The target is the DUF86 domain-containing protein from Subtercola boreus.

Target sequence: MCSTPRDCAVNPEAREAERWERVDRTLEEVLDRLTQLEALGVRGRAQFDDESTLISLAAHSLLIQVGEAAKDLPEAFRSQHGQVSWKSLIGIRDRAAHLYNLIDWDVIFTTIVRDIPRDRAAVETIVRERGARPGI

Starting nanobody, numbered sequentially along the chain: QVQLQESGGGLVQAGGSLRLSCAASGSGVSFPSMGWYRQAPGKQRELVAAISLYEYPVYANSVKGRFTISRDNAANTVYLQMNSLKPEDTAVYYCNVLDISGRGLFYDYWGQGTQVTVSS

This is the structural model for those sequences.
């Protein structure tokens, strides 16, 4: 929206609209990754543990992606929406790692089935409410 | 639709090396996991190695220390460097990728396979 820094300084409404557009795109990414993780959890522990599939490594990738997307949200926005466990999502790589630099697959699966659905529902509500009242 | 282009198989003497490549193109921007499987005649398909988007690898016990999986995320390409090859490694090697399309949909895509033959 702002094409130069001078545009943003002269037109504060365009600068503010650009910030909210970035927030909404990032929220959609967070929602997408959480939804995908929830779908992996619904497939059950047997598929997650099955070494003949790529599901557990996909979960590892998605957890890191959701943490990176959550980190890209402004800190003030995260503080305003404490119903989402932002710190937990951002720190997911550390929660997934074992003390000896091995992935703890039990921790990953537990996170997916217990924690991710709650945060997905909360983020979905935020997205829905922002869509109903854009720019407010 | 994901399309897979495998290359790098062939005939090699025991102790030799080969490098397999599989380039993936299609609907996904990134593939959260990619891997290599193999099937020898009369045996079931087995995982050889797999790798996450963030390059965390997993190996079958039979290939640890001899094979190395890697990926180039910009090219959506997965590689398998196979060193110290043994006749027991003789098999058709298949590339497998997991693609995510939309929310909650996952699709496995398989290559047509490339033959690796290790002579004694």
């Amino acid at each position: 929206m702002c094409s130069t820094p001078r545009d943003c300084a002269v037109n504060p409404e365009a600068r503010e609209a650009e910030r909210w557009e970035r927030v909404d795109r990032t929220l959609e990414e967070v929602l997408d990754r959480l939804t995908q993780l929830e779908a992996l959890g619904v497939r059950g522990r047997a598929q997650f543990d099955d070494e003949s599939t790529l599901i557990s490594l996909a979960a590892h990738s998605l957890l890191i992606q959701v943490g990176e997307a959550a980190k890209d949200l402004p800190e003030a926005f995260r503080s305003q929406h404490g119903q989402v466990s932002w710190k937990s999502l951002i720190g997911i790589r550390d929660r997934a790692a074992h003390l000896y630099n091995l992935i703890d697959w039990d921790v990953i699966f537990t996170t997916i089935v217990r924690d991710i659905p709650r945060d997905r529902a909360a983020v979905e509500t935020i997205v829905r409410e922002r869509g109903a009242r854009p720019g407010i | 639709q994901v399309q897979l282009q495998e290359s790098g198989g062939g005939l090699v003497q025991a102790g030799g090396s080969l490098r397999l490549s599989c380039a993936a193109s299609g609907s996904g921007v990134s593939f959260p996991s990619m891997g290599w499987y193999r099937q020898a005649p009369g045996k079931q398909r087995e995982l050889v190695a797999a790798i996450s988007l963030y390059e965390y690898p997993v190996y079958a016990n039979s290939v640890k220390g001899r094979f190395t999986i890697s990926r180039d995320n910009a090219a959506n390409t997965v590689y398998l460097q196979m060193n110290s090859l043994k006749p027991e490694d003789t098999a058709v090697y298949y590339c497998n990728v997991l693609d995510i399309s939309g929310r909650g949909l996952f699709y496995d895509y398989w290559g047509q396979g490339t033959q690796v033959t290790v002579s004694s």

All structures and outcomes here come from computation, not from an assay.

Upon Y56R, in CDR2, the complex is predicted to form less readily. The binder's Tyr56 packs against target Ile103, whereas arginine lies against His60 and Tyr100 and hydrogen bonds to the backbone of Ala97. Binder Asn96 also loses touch with target Leu54. A charged group may be a poor match for this largely nonpolar patch. The starting nanobody remains the reference, the best design so far.

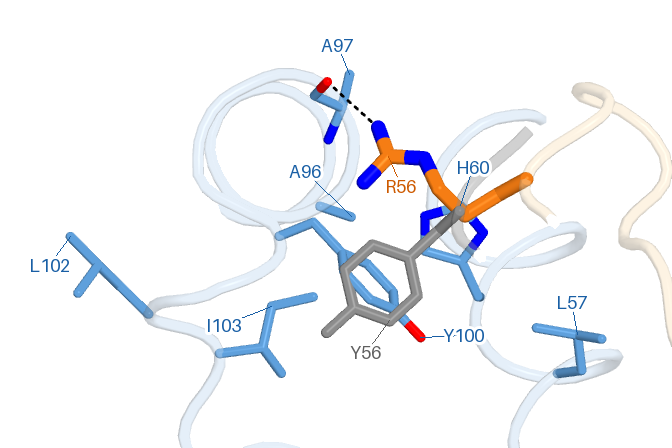
Y56R near target His60, Ala97, Tyr100 and Ile103, with the old side chain gray, the new one orange and target residues blue. Each close-up shows one of several predicted models, with close polar atoms joined by dashes; the text goes by what most predictions agree on, which may be fewer bonds.

Assuming the binder acquires Y54H, also in CDR2, the modelled complex is less stable. Tyrosine covers target Ser61, Ile64 and Gln65. Histidine no longer reaches Gln65, and binder Tyr56 slips off target Ile103. The smaller, more polar ring probably covers this helix less well, and the substitution is dropped.

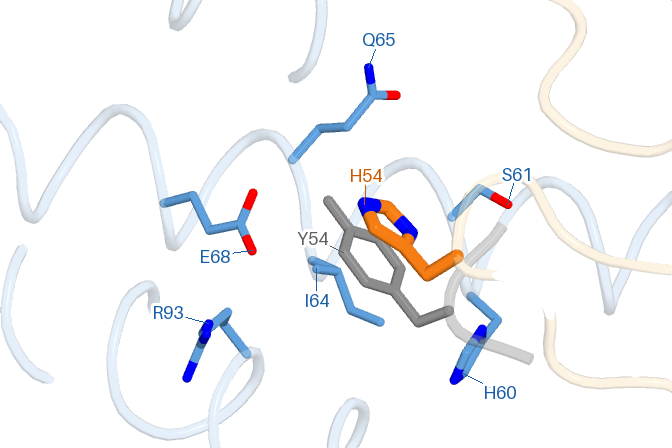
Y54H beside target Ser61, Ile64 and Gln65.

With I100D, in CDR3, predicted binding is far looser than the reference's. Isoleucine packs on target Gln36 and Leu62. Aspartate keeps Gln36, leaves Leu62 and forms a salt bridge with target Arg33, while binder Asp108 gains another with target Arg43. Salt bridges do not guarantee improvement: stripping water from a carboxylate near a hydrophobic surface may cost more than they return.

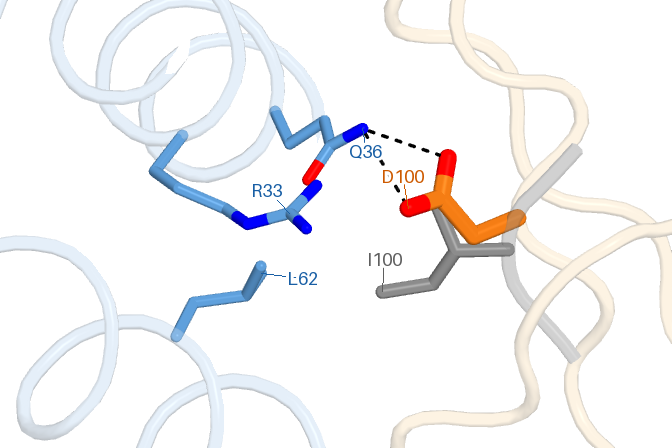
I100D with target Arg33, Gln36 and Leu62.

S33H in the binder's CDR1 is expected to lower affinity sharply. Serine nestles against target Leu54, Leu57 and Ala58 and hydrogen bonds to the backbone of Leu54. With histidine, no reliable binding arrangement emerges, so there are no new contacts to read. A ring may simply be too large for the space.

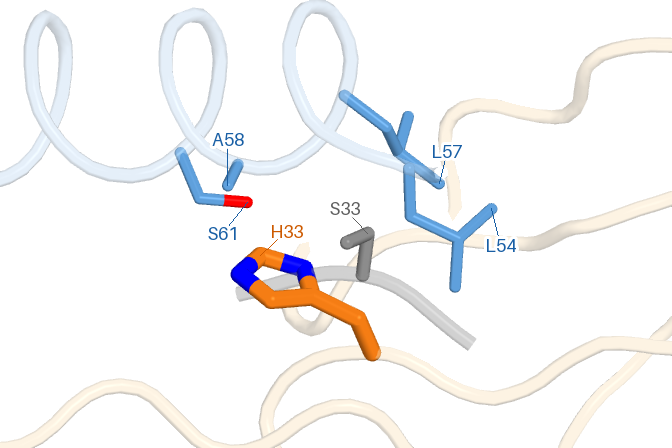
S33H among target Leu54, Leu57 and Ala58.

After A50L and I51Y, both in CDR2, the binder is predicted to hold on much more loosely. The original alanine grazes target Leu54 and Leu57, and the isoleucine grazes Leu57. The enlarged pair leaves the binder's placement uncertain. Crowding or a distorted loop is plausible, but neither substitution can be singled out.

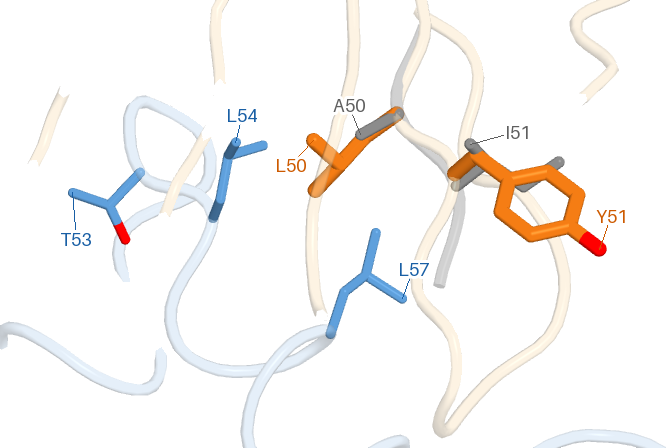
A50L and I51Y laid onto the earlier design's pose, near target Thr53, Leu54 and Leu57.

Carrying S33L, the binder is expected to attach far less firmly. Leucine touches the same target residues as serine, Leu54, Leu57 and Ala58, without the hydrogen bond. Its surroundings rearrange: binder Leu47 and Ala50 gain contact with target Leu54, but binder Pro32 leaves target Ala58 and framework Tyr37 loses its hold on target Ser52. As with histidine, bulk seems to be the difficulty, even in a hydrophobic site.

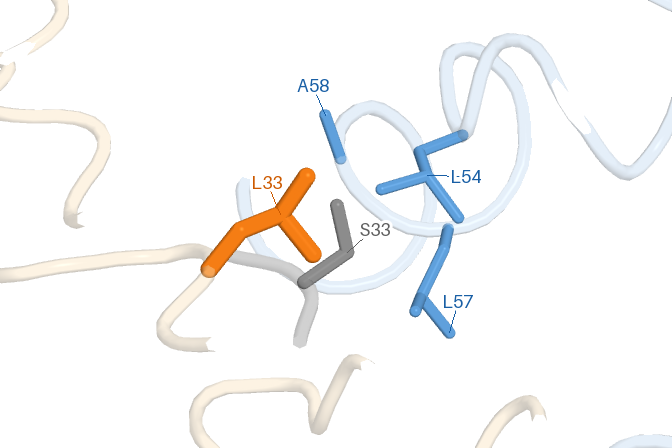
S33L against target Leu54, Leu57 and Ala58.

Upon S52Y, in CDR2, the computed complex forms much less readily. The binder's Ser52 rests on target Leu57 and hydrogen bonds to His60. The tyrosine design cannot be placed with confidence. Both residues have a hydroxyl, but tyrosine holds it at the end of a large ring, which probably does not fit. The starting nanobody is still the reference.

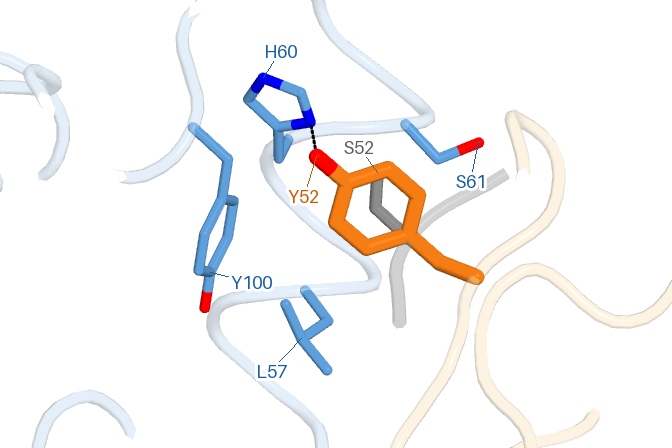
S52Y near target Leu57, His60 and Ser61.

Assuming the binder acquires Y54F and I100V, the complex is predicted to be more stable. Phenylalanine preserves tyrosine's packing on target Ser61, Ile64 and Gln65, suggesting that the ring matters more than the hydroxyl. Valine gives up target Leu62 but stays on Gln36 and adds a hydrogen bond to it through the binder's backbone. Binder Tyr56 also gains contact with target Tyr100. The credit cannot be divided, and both substitutions enter the reference.

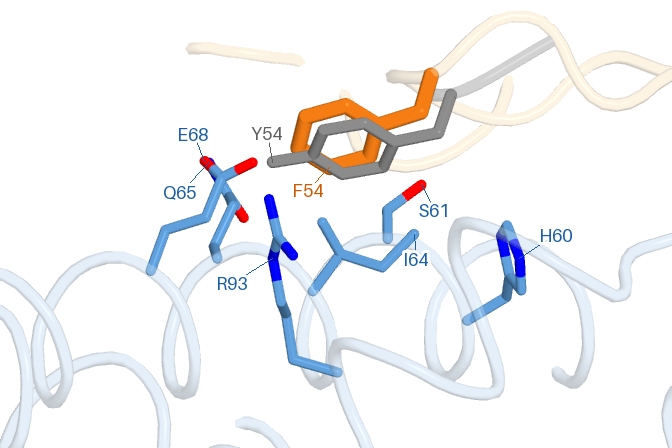
Y54F beside target Ser61, Ile64 and Gln65.

With S52I, modelled binding is far looser than that of the new reference. Isoleucine cannot make serine's hydrogen bond to target His60, and its branched side chain needs more room beside Leu57. Again no dependable pose appears, which suggests that this position needs smallness, a well-placed hydroxyl, or both.

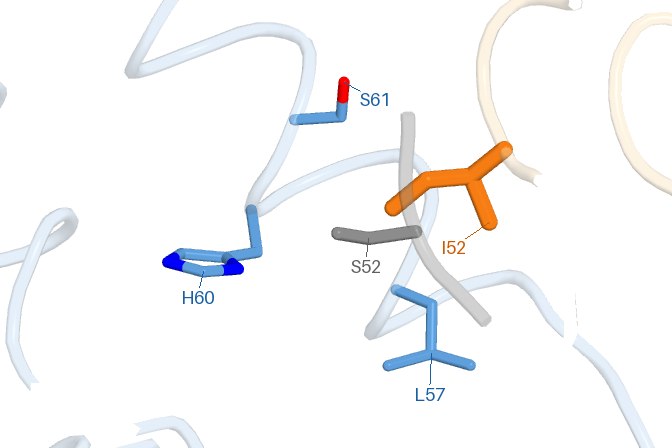
S52I near target Leu57, His60 and Ser61.

Y56L in the binder is expected to raise affinity. In the current reference, Tyr56 lies on target Leu57, His60 and Tyr100. Leucine keeps these and adds Leu99, while binder Ser52 now packs against His60 as well as bonding to it. A compact hydrophobic side chain seems to settle here better than tyrosine or arginine. Leu56 joins the reference.

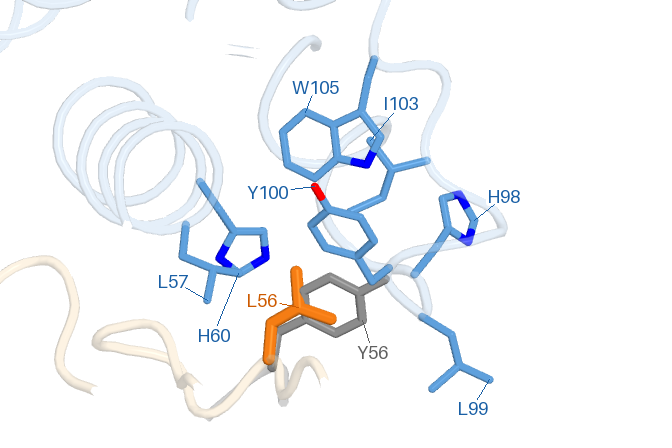
Y56L among target Leu57, His60, Leu99 and Tyr100.

After S52I and L98I, the binder's predicted grip is much weaker. The pair replaces the serine that engages target Leu57 and His60 and the CDR3 leucine that rests on target Leu54, and no trustworthy complex results. S52I alone has already had this effect, so we learn little about L98I.

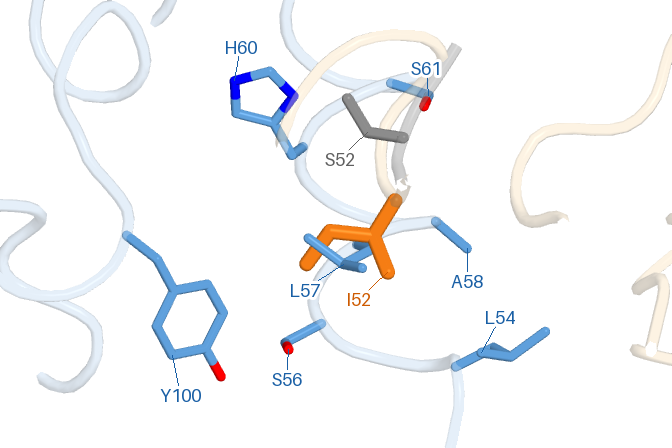
S52I, laid onto the earlier design's pose, near target Leu57, His60 and Ser61.

Carrying S52K and F106V, the binder is predicted to attach far less firmly. Lysine puts a long, charged chain where serine meets target His60, and valine shortens a CDR3 side chain that covers target Ala39, Leu40 and Arg43. The pose is unresolved. The result fits the other enlargements of binder position 52, although the valine may contribute.

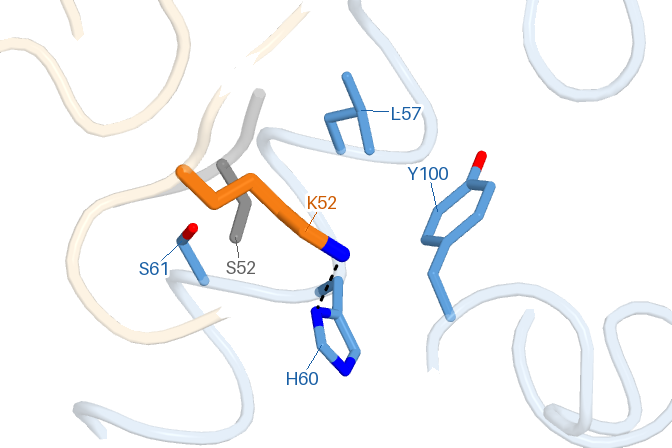
S52K near target Leu57, His60 and Ser61.

Upon A50G and I51L, the complex is predicted to form about as readily as the reference's. Before and after, binder position 50 only brushes target Leu54 and Leu57, and position 51 brushes Leu57. These marginal positions appear to tolerate modest changes, in contrast to the earlier bulky pair. Neither substitution is kept.

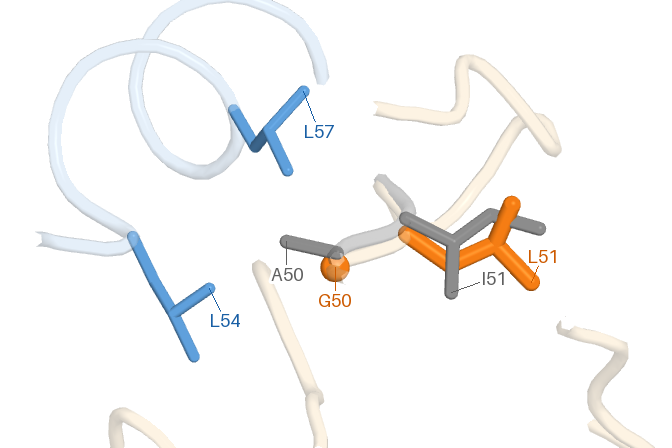
A50G and I51L near target Leu54 and Leu57.

Assuming the binder acquires S33A and V58K, the computed complex is more stable. Alanine loses serine's hydrogen bond yet still packs on target Leu54, Leu57 and Ala58, supporting the idea that size is what counts there. In CDR2, lysine retains valine's contacts with target Leu57 and Tyr100 and adds hydrogen bonds to the backbone of Glu51 and Thr53. Its hydrocarbon stem can pack while its amine reaches carbonyl oxygens. Either substitution may drive the gain, and both pass into the reference.

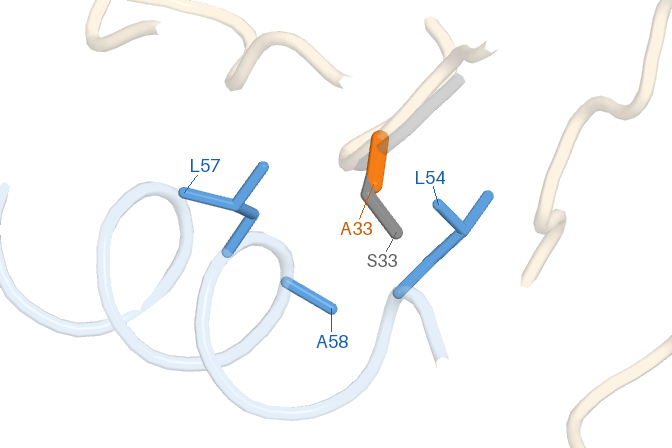
S33A against target Leu54, Leu57 and Ala58.

With P32L and F106I, predicted binding is practically indistinguishable from the reference's. In CDR1, leucine keeps proline's contact with target Ala58 and its backbone hydrogen bond to Ser61, and adds packing on Ser61 and Leu62. Isoleucine at binder position 106 stays on target Leu40 and trades Ala39 for Arg43. The extra contacts bring no clear benefit, so the reference stands.

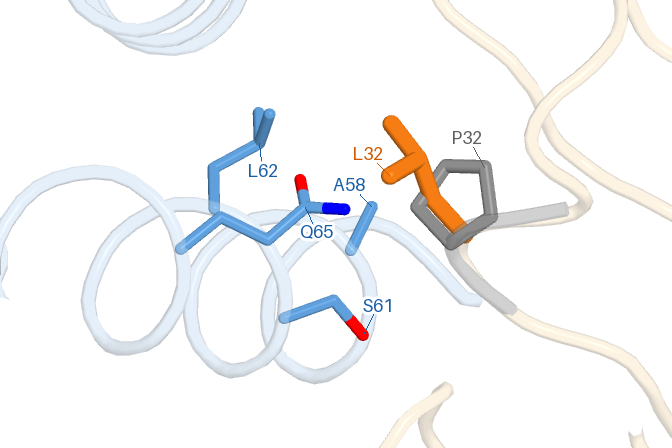
P32L beside target Ala58, Ser61 and Leu62.

F54L and L56D in the binder are expected to lower affinity greatly. Leucine at 54 misses target Gln65, as histidine did. Aspartate at 56 scarcely meets target Leu57 and His60 and abandons Leu99 and Tyr100, while binder Ser52 loses both its packing and its hydrogen bond with His60. The substitutions are not separated, but together they appear to strip much of CDR2's hydrophobic cover.

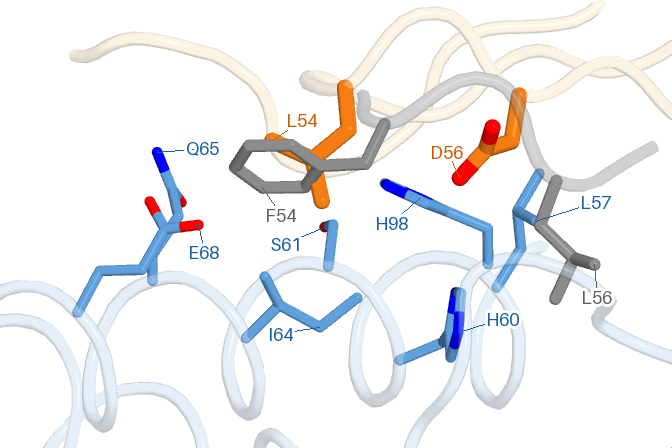
F54L and L56D near target Leu57, His60, Ile64 and Gln65.

After P32Q and R103T, the modelled binder holds on about as tightly as the reference. Glutamine preserves the contact with target Ala58 and the backbone bond to Ser61, adds packing on Ser61 and Leu62, and hydrogen bonds to Gln65. In CDR3, Arg103 forms salt bridges with target Glu28 and Asp32 in the starting design, but in this reference it merely skims Thr35, as does threonine. The contacts do not explain why the additions bring no gain, and the pair is set aside.

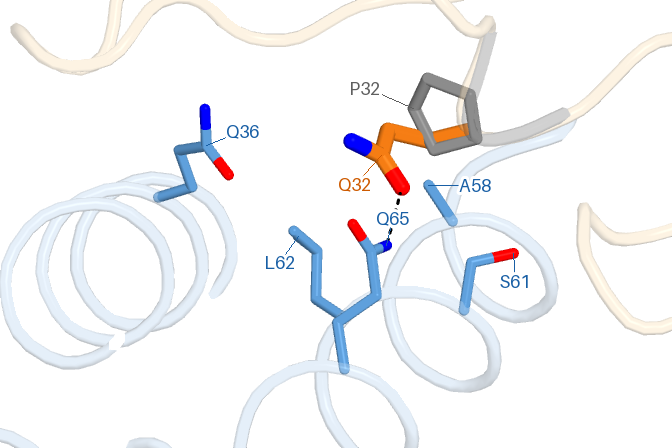
P32Q beside target Ala58, Ser61, Leu62 and Gln65.

Carrying L56Y and R103M, the binder is expected to attach less firmly. Tyrosine gains packing and a hydrogen bond at target Ala97 but leaves Leu57 and Leu99, and binder Ser52 loses its hold on target His60. Methionine makes no consistent contact. The earlier single substitution favoring leucine at 56 makes the returning tyrosine the likelier cause.

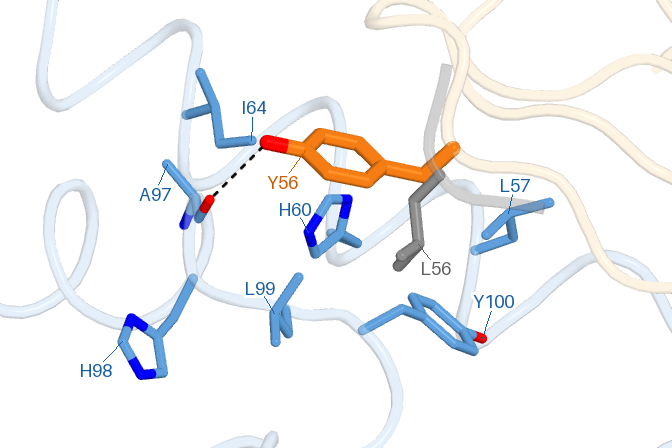
L56Y among target Leu57, His60, Ala97, Leu99 and Tyr100.

The best design overall carries S33A, Y54F, Y56L, V58K and I100V. It is predicted to bind far better than the starting nanobody, with a confidently modelled interface.

Final sequence: QVQLQESGGGLVQAGGSLRLSCAASGSGVSFPAMGWYRQAPGKQRELVAAISLFELPKYANSVKGRFTISRDNAANTVYLQMNSLKPEDTAVYYCNVLDVSGRGLFYDYWGQGTQVTVSS

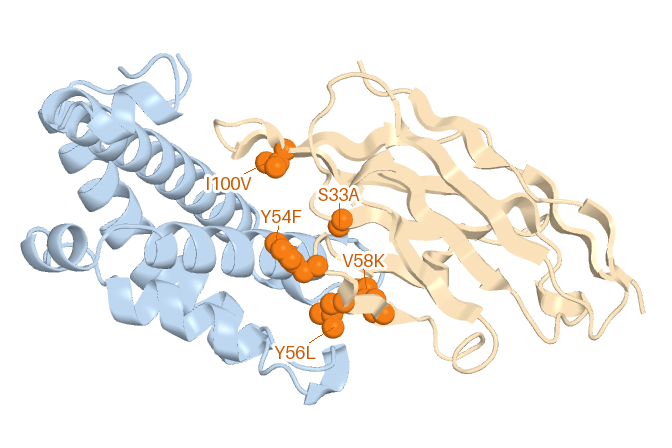
The final complex, with the target pale blue, the binder pale orange and side chains that differ from the start as orange spheres.

The predictions favor a binder that fits closely along the target helix from Leu54 to Gln65, mainly through CDR1 and CDR2. Binder position 33 should stay small against target Leu54, Leu57 and Ala58, and position 52 should keep the serine that bonds to His60. An aromatic ring such as phenylalanine suits position 54, over target Ser61, Ile64 and Gln65, while leucine suits position 56, among Leu57, His60, Leu99 and Tyr100. Lysine at 58, reaching the backbone of target Glu51 and Thr53, and valine at 100, against Gln36, are also favored, though each is tested only with a partner substitution. Leu98 and Phe106 extend the binder's packing to target Leu54, Ala39 and Leu40, and binder positions 32 and 103 appear permissive.

The predictions disfavor bulk at binder positions 33 and 52, enlarging 50 and 51 together, charge at 56 and aspartate at 100. On this target, a close fit appears to count for more than an additional salt bridge or hydrogen bond.